The target is an HTH cro/C1-type domain-containing protein from Xanthomonadaceae, and the sequence used may be just one domain of it.

Target sequence: MSDERQQFSQRLAEAMRTLGYEPRPAVLFRLFNAKYRGRSVSFQTTSRWLNGHSMPEQDKLQVLAALFGIEPQVLRFGKDSKHRVAETQAAWPSGTGARERQVIEAFLALPPKRRELVGELVKALSKT

The site lay mainly on helices near the target's C-terminus, where hydrophobic side chains sit among charged and polar ones. The starting binder was a helical minibinder of 87 residues.

Starting sequence: SPSARLEEKQERVARRAERLVDRAFRRLPPGVSRETLQLIAANLILDAALAEAGGEDEESFIAAFFKSPSFRRLIRAVRRRIRRALQ

This is the structural model for those sequences.
């Protein structure tokens, strides 16, 4: 198993945790397929991404990046060089407004049924 | 009984969602807006509910959960966490 795949799986799990998701295949499976407009990926595909057994294709990488408010290149290649340090700080204060907007955009891009349910929950959370 | 099993599932969802929200909010940078906190929490609650439905009639389970005492307690608890995060 290559270090590259393992590092990707760690970054994916951290990106999920940053937005408060448990980094489990079932969670990723539901999130990804709610947003992805192509043929749904299998549960096993999400498991392989999280276990470091495969890398997503570019279109799927873009969806993952949008879901978690992180740049696709940071998710795929990491941030250990000085040229990429700013991109790896998705969990840090810098760029908070941009990350906030990306999170909102990702949730608003959900299928209509999921948006309706999220909307009901937001309404419940908004009452004092 | 079916009612007792449903109530146990509802309470399990509420506990899991609350843990997920606590974990998520601890990892956020300062300055996250109320709307973003609400969206994050709403998604985590929905995810927990869908995971618990487990291939049963999801629509029916979620509708019942949203009307349950477990859900009302969860919503109050999460609103408190959002208020704390904004201070």
């Amino acid at each position: 198993m290559s270090d590259e795949r393992q590092q990707f799986s760690q970054r994916l799990a951290e990106a999920m945790r940053t937005l408060g998701y448990e980094p489990r295949p079932a969670v990723l499976f539901r999130l990804f397929n709610a947003k992805y407009r192509g043929r749904s990926v299998s549960f096993q595909t999400t498991s392989r991404w999280l276990n470091g057994h495969s890398m997503p294709e570019q279109d799927k990488l873009q969806v993952l990046a949008a879901l978690f408010g992180i740049e696709p290149q940071v998710l795929r290649f990491g941030k250990d060089s000085k040229h990429r340090v700013a991109e790896t700080q998705a969990a840090w204060p810098s760029g908070t407004g941009a990350r906030e907007r990306q999170v909102i955009e990702a949730f608003l891009a959900l299928p209509p049924k999921r948006r309706e349910l999220v909307g009901e929950l937001v309404k419940a959370l908004s009452k004092t | 009984s079916p009612s007792a099993r449903l109530e146990e599932k509802q309470e399990r969802v509420a506990r899991r969602a609350e843990r997920l929200v606590d974990r998520a909010f601890r990892r956020l940078p300062p300055g996250v807006s109320r709307e973003t906190l609400q969206l994050i929490a709403a998604n985590l609650i929905l995810d927990a509910a869908l995971a618990e439905a487990g291939g049963e009639d999801e629509e029916s389970f979620i509708a019942a959960f949203f009307k349950s005492p477990s859900f009302r307690r969860l919503i109050r608890a999460v609103r408190r966490r959002i208020r704390r995060a904004l201070q």

No measured binding data enter here; every structure and effect is a prediction. Each design was made by mutating the running best, initially the starting binder, and was compared with it.

## Design 1: R23Y and A42G

Binder Arg23, in helix 1, had no steady target contact, while Ala42, in helix 2, rested on target Leu121. Predicted binding was stronger, and both mutations were carried forward. Tyr23 lay against target Thr18 and Ile70, and Gly42 only grazed target Val118, Leu121 and Leu125. Either the added aromatic contact or the room freed at position 42 could have helped.

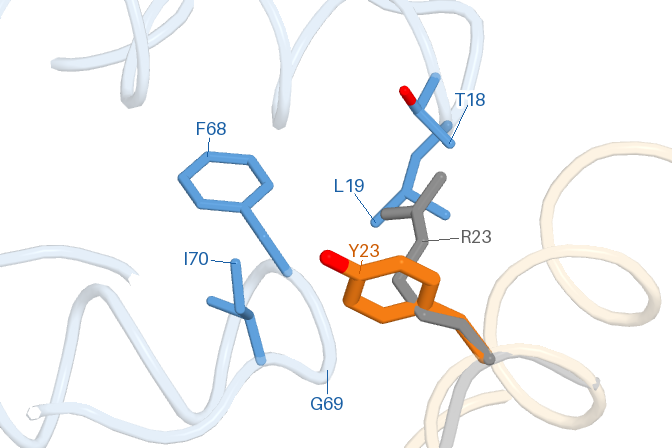
R23Y near target Thr18 and Ile70, with the old binder overlaid on the new pose (old side chain gray, new orange, target residues blue). These views use one predicted model apiece and draw its polar contacts as dashes; the discussion ignores those that don't recur across predictions.

## Design 2: R16E and Q38E

In helix 1, Arg16 hydrogen-bonded to the target's Gly20 backbone and leaned on its Tyr21. Gln38, in helix 2, hydrogen-bonded to target Ser126. The calculation disfavored the pair. The pose shifted, Glu16 found no steady partner, and Glu38 touched target Leu125 and Ser126 without the hydrogen bond. Losing these polar interactions may explain the result.

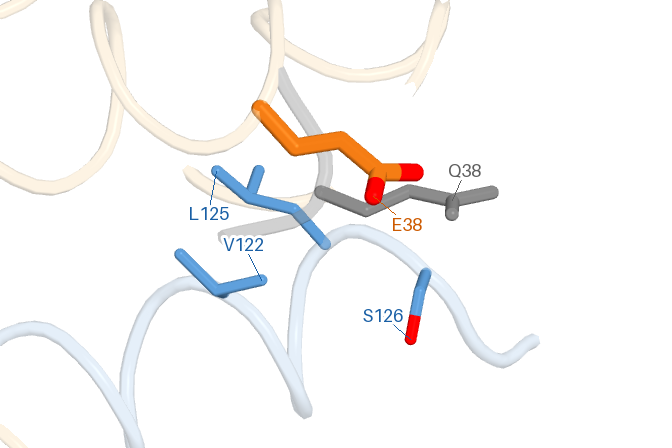
Q38E beside target Val122, Leu125 and Ser126.

## Design 3: L44P and F66W

Leu44, in helix 2, brushed target Ala66, and Phe66, in helix 3, sat against target Leu121. This design underperformed badly in silico, and no reliable complex emerged. Proline may have disrupted the helix, or tryptophan may have crowded Leu121.

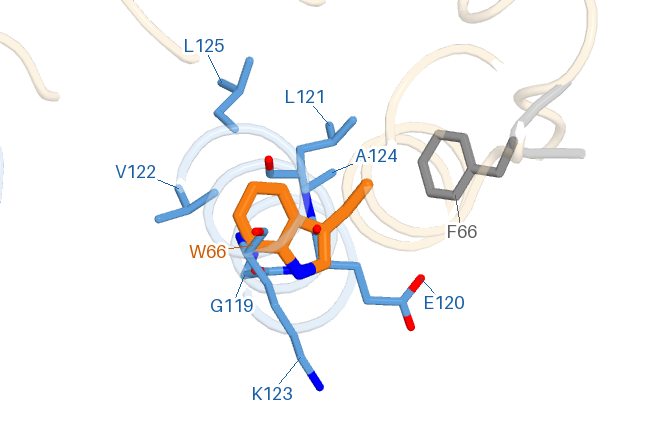
F66W near target Leu121, with the variant overlaid on the earlier pose.

## Design 4: L46M and I75E

Leu46, in helix 2, contacted target Arg114, Leu117 and Val118, while Ile75, in helix 4, covered target Ala124 and Leu125. The mutations were predicted to impair binding severely, leaving the pose uncertain. Burying a charge against nonpolar residues is costly, so Glu75 was the likelier cause, though it was not tested alone.

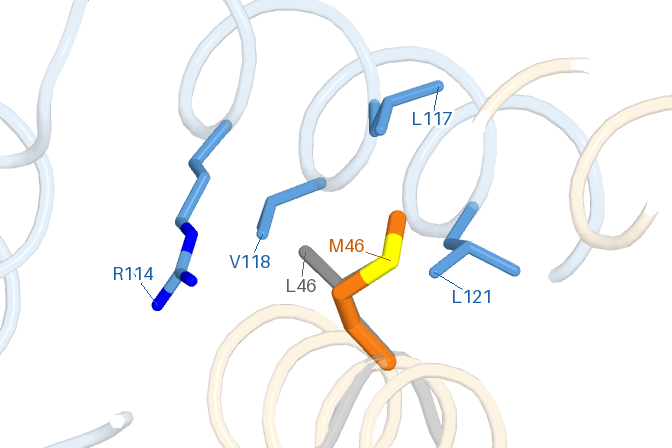
L46M among target Arg114, Leu117, Val118 and Leu121, with the variant overlaid on the earlier pose.

## Design 5: Y23F and A51K

Tyr23 touched target Thr18 and Ile70, and Ala51, in helix 2, shared a backbone hydrogen bond with target Arg30. Predicted binding was weaker. Neither new residue held a steady contact, and binder Leu20 and Glu59 lost their packing against target Leu19 and Lys113, respectively. Repulsion between Lys51 and Arg30 was one possible cause, and the missing tyrosine hydroxyl another.

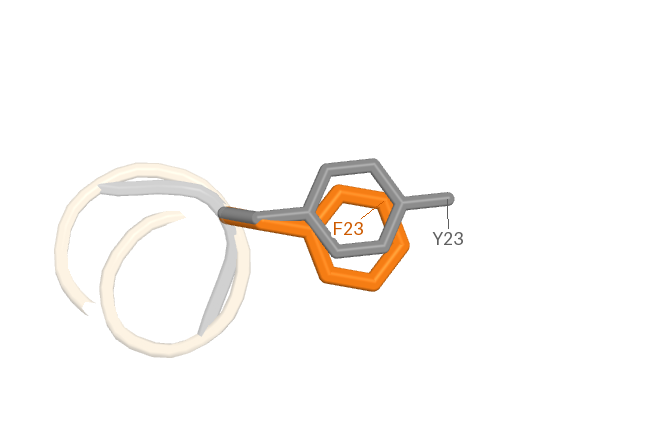
Y23F, with the old binder overlaid on the new pose and no target residue close enough to draw.

## Design 6: R19L and L39Y

Arg19, in helix 1, skimmed target Thr18, Leu19 and Gly20. Leu39, in helix 2, nestled against target Val103, Ile104 and Phe107. The calculation strongly disfavored this design and gave no dependable pose. Tyrosine's bulk and polar hydroxyl may have suited that hydrophobic patch poorly.

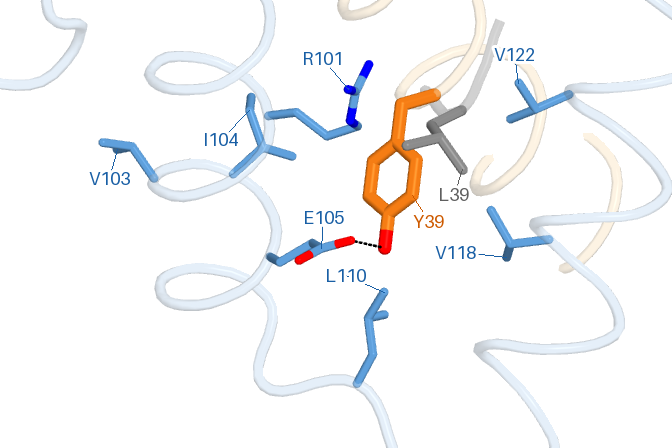
L39Y near target Val103, Ile104 and Val118.

## Design 7: Y23R

This mutation restored the original arginine in place of Tyr23, which lay on target Thr18 and Ile70. It was predicted to be harmless but no improvement, so the running best kept tyrosine. The pose shifted, Arg23 had no steady contact, and binder Pro29 reached target Arg99. Since only A42G now distinguished this binder from the start, the glycine probably supplied most of the first design's gain.

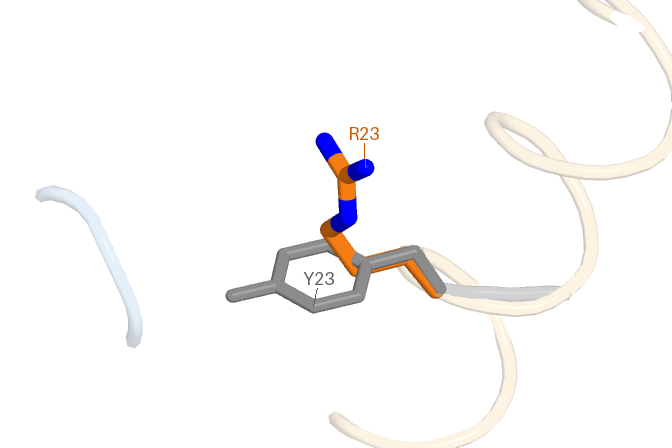
Y23R, with the old binder overlaid on the new pose and no target residue within drawing range.

## Design 8: I45F and A51D

Ile45, in helix 2, pressed on target Leu121, and Ala51 had its backbone hydrogen bond with target Arg30. Predicted binding was much weaker, with no trustworthy placement of the binder. Aspartate might have complemented the arginine, but any benefit could have been masked by a phenyl ring crowding Leu121.

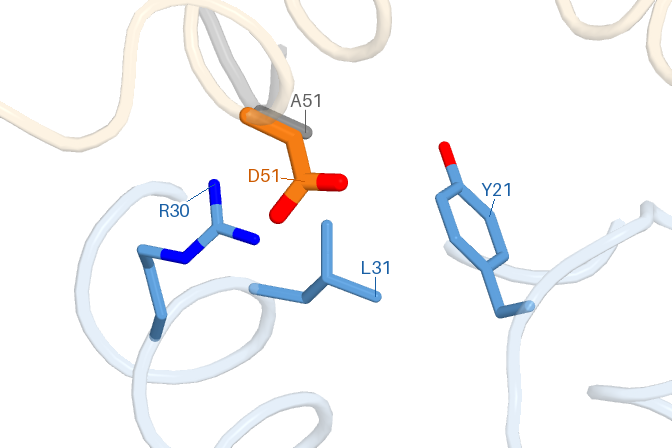
A51D near target Tyr21, Arg30 and Leu31, with the variant overlaid on the earlier pose.

## Design 9: L44I and I45F

Leu44 made only glancing contact with target Ala66, whereas Ile45 lay on target Leu121. Together the mutations were predicted to be very harmful, and the pose was unresolved. Both designs containing Phe45 had now fared badly, which suggested a size limit there, although neither isolated it.

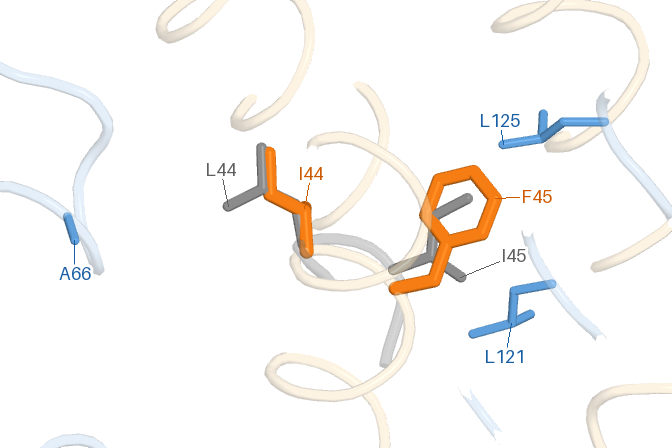
I45F and L44I with target Ala66, Leu121 and Leu125.

## Design 10: R16L

Arg16 hydrogen-bonded to the backbone of target Gly20 and touched target Tyr21. Predicted binding was essentially unchanged, and the mutation was not kept. Leu16 lay against both residues without a hydrogen bond, so that bond seemed dispensable. The loss in design 2 therefore more likely came from Q38E or from placing a negative charge at position 16.

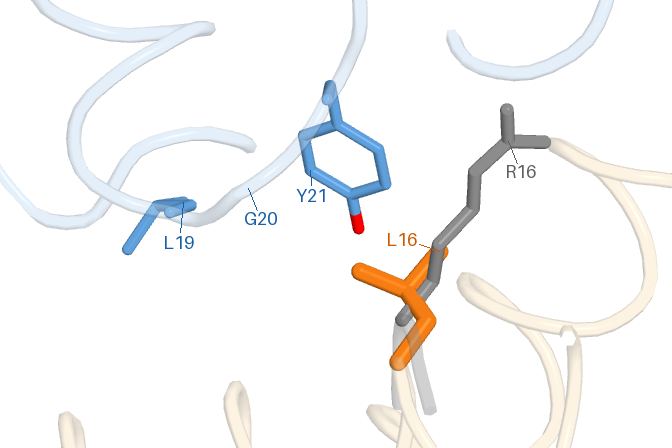
R16L beside target Leu19, Gly20 and Tyr21.

## Design 11: E59M and F71H

Glu59, in helix 3, formed a salt bridge with target Lys113, and Phe71, in helix 4, contacted target Leu121. The design fell far below the running best in silico and could not be placed reliably. Methionine cannot form the salt bridge, and histidine is a more polar partner for leucine, so either could have been responsible.

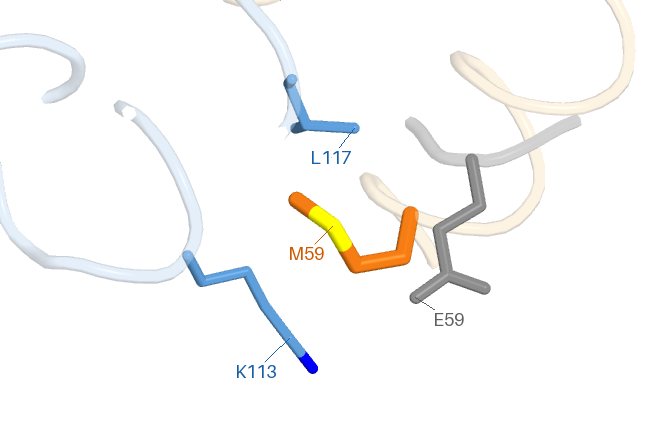
E59M near target Lys113 and Leu117.

## Design 12: L39F and A41I

Leu39 sat against target Val103, Ile104 and Phe107, while nearby Ala41 just reached target Leu125. The pair was heavily disfavored by the calculation, which yielded no credible complex. Both mutations added bulk, so overpacking was a plausible cause.

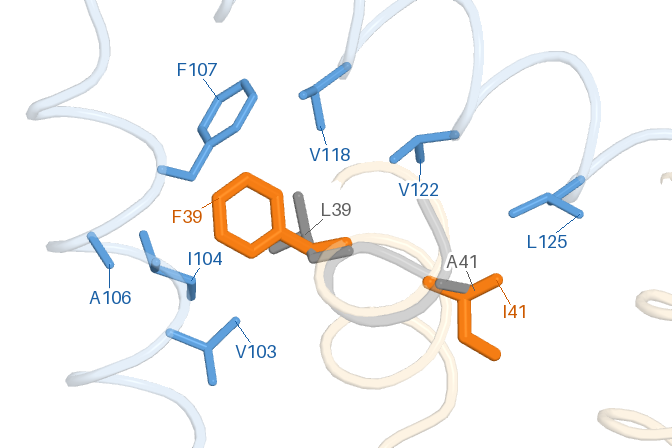
L39F and A41I near target Val103, Ile104, Phe107 and Leu125, with the variant overlaid on the earlier pose.

## Design 13: L39M

Here Leu39, the partner of target Val103, Ile104 and Phe107, was mutated alone. Methionine was predicted to impair binding greatly, and the pose again became uncertain. Hydrophobicity was apparently not enough: taken with the tyrosine and phenylalanine designs, this suggested that the patch needed leucine's compact, branched shape.

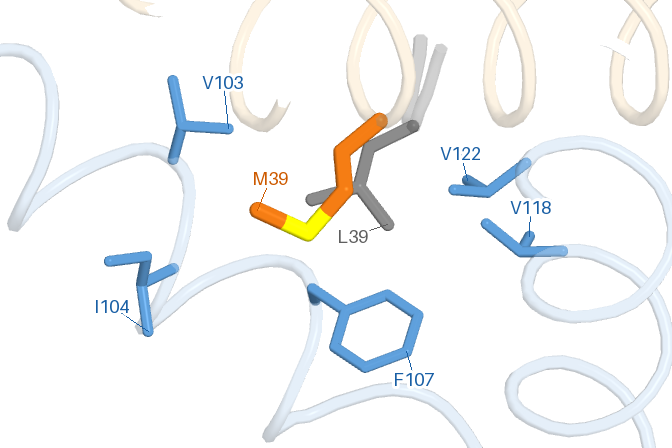
L39M among target Val103, Ile104, Phe107, Val118 and Val122.

## Design 14: S33K and I45Q

Ser33, in a binder loop, made hydrogen bonds with target Glu100, including one through the backbone. Ile45 rested on target Leu121. Predicted binding was far weaker, without a reliable pose. Although lysine is opposite in charge to Glu100, it may not have reproduced serine's short-range geometry, and glutamine would have put a polar amide on a hydrophobic surface.

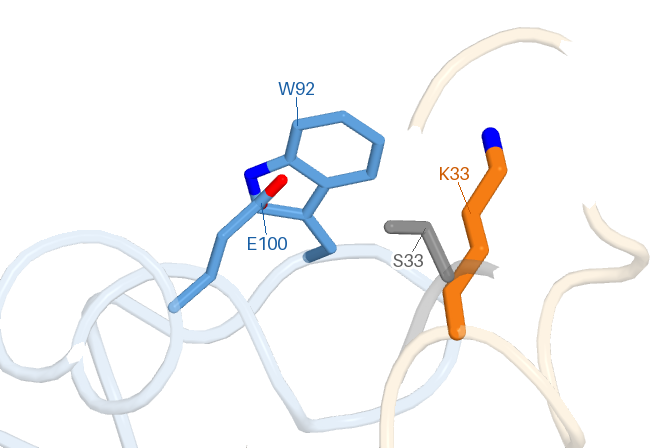
S33K near target Trp92 and Glu100.

## Design 15: L20D

Leu20, in helix 1, touched target Leu19. The mutation was predicted to be roughly neutral and was not retained. In a shifted pose, Asp20 hydrogen-bonded to the backbone of target Gln58 but approached the like-charged target Glu57. Binder Arg16 gained backbone hydrogen bonds with target Met55 and Pro56. Gains and losses may have cancelled, or helix 1 may have contributed little.

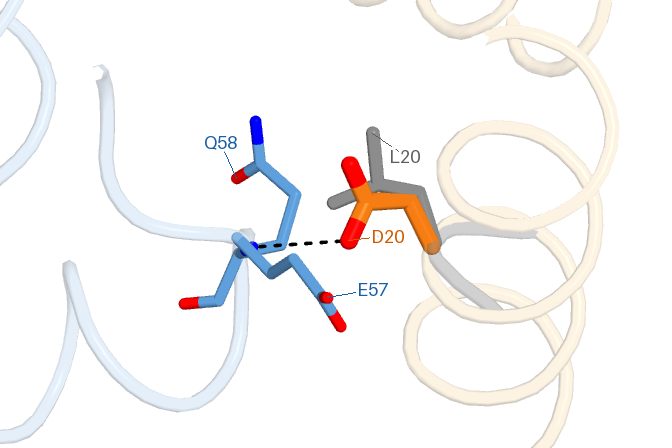
L20D near target Glu57 and Gln58, with the old binder overlaid on the new pose.

## Design 16: N43M

Asn43, in helix 2, only lightly touched target Lys35, Leu110 and Val118. This design outperformed the running best by a wide margin in silico and replaced it. Met43 packed against target Phe107, Leu110 and Val118, and binder Arg19 and Ala51 picked up contacts with target Leu19 and Leu31, respectively. The long nonpolar side chain probably filled a hydrophobic hollow that the short, polar asparagine had left underused.

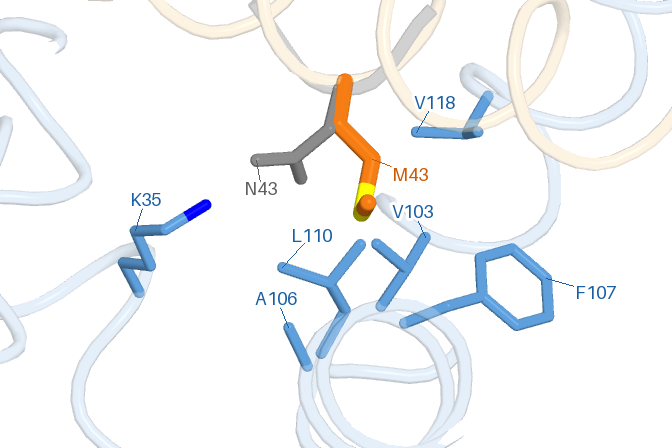
N43M among target Lys35, Phe107, Leu110 and Val118.

## Design 17: R16V and T36I

Arg16 now leaned on target Tyr21, while Thr36, in helix 2, hydrogen-bonded to target Glu100 and also touched target Val103. The mutations were predicted to improve binding, and both were kept. Val16 had no steady contact. Ile36 gave up the hydrogen bond but lay against target Glu100, Val103 and Ile104. This broader hydrophobic contact was a plausible source of the gain, though the two mutations were not separated.

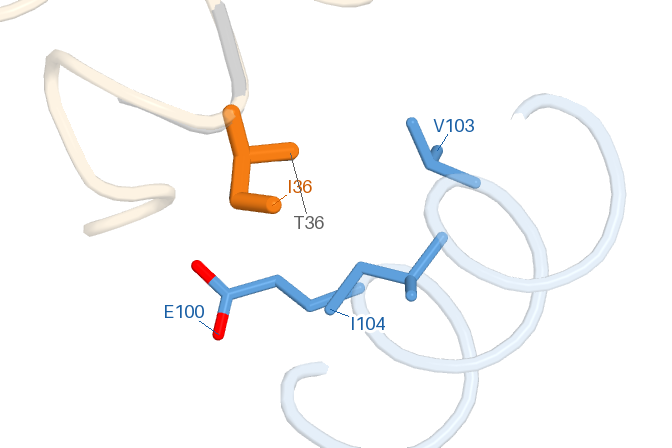
T36I beside target Glu100, Val103 and Ile104, with the old binder overlaid on the new pose.

## The final design

Design 17 was the overall best, carrying R16V, R23Y, T36I, A42G and N43M. Its interface was modelled with confidence, and its predicted binding was much stronger than that of the starting binder.

Final sequence: SPSARLEEKQERVARVAERLVDYAFRRLPPGVSREILQLIAGMLILDAALAEAGGEDEESFIAAFFKSPSFRRLIRAVRRRIRRALQ

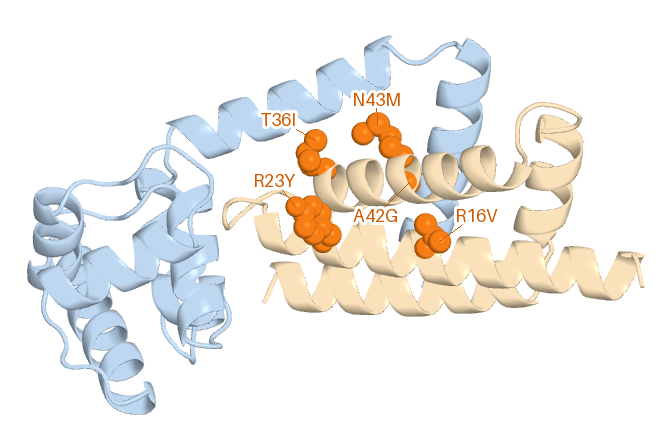
The whole final complex, with the target pale blue, the binder pale orange and the side chains that differ from the start as orange spheres.

## What this target wants

The predictions favored a closely fitted hydrophobic face built around binder helix 2. Leucine at position 39 and methionine at 43 had the clearest support, together covering target Val103, Phe107, Leu110 and Val118. Isoleucine at 36 appeared to extend that face, and glycine seemed preferable to alanine at 42.

Binder Ile45, Phe66 and Phe71 surrounded target Leu121, Leu46 and Ile62 met target Leu117, and Ile75 and Val78 covered target Leu125. Around this core, the favored design kept polar links from binder Ser33, Gln38, Glu59 and Arg79 to target Glu100, Ser126, Lys113 and the backbone of Ala124 and Lys127, respectively. Helix 1 was more forgiving, tolerating single mutations at positions 16, 20 and 23.

The calculations argued against replacing Leu39, even conservatively. They also disfavored designs with larger rings at 45 or 66, polar or charged residues at 45, 71 or 75, or proline within helix 2, although these warnings all came from paired mutations.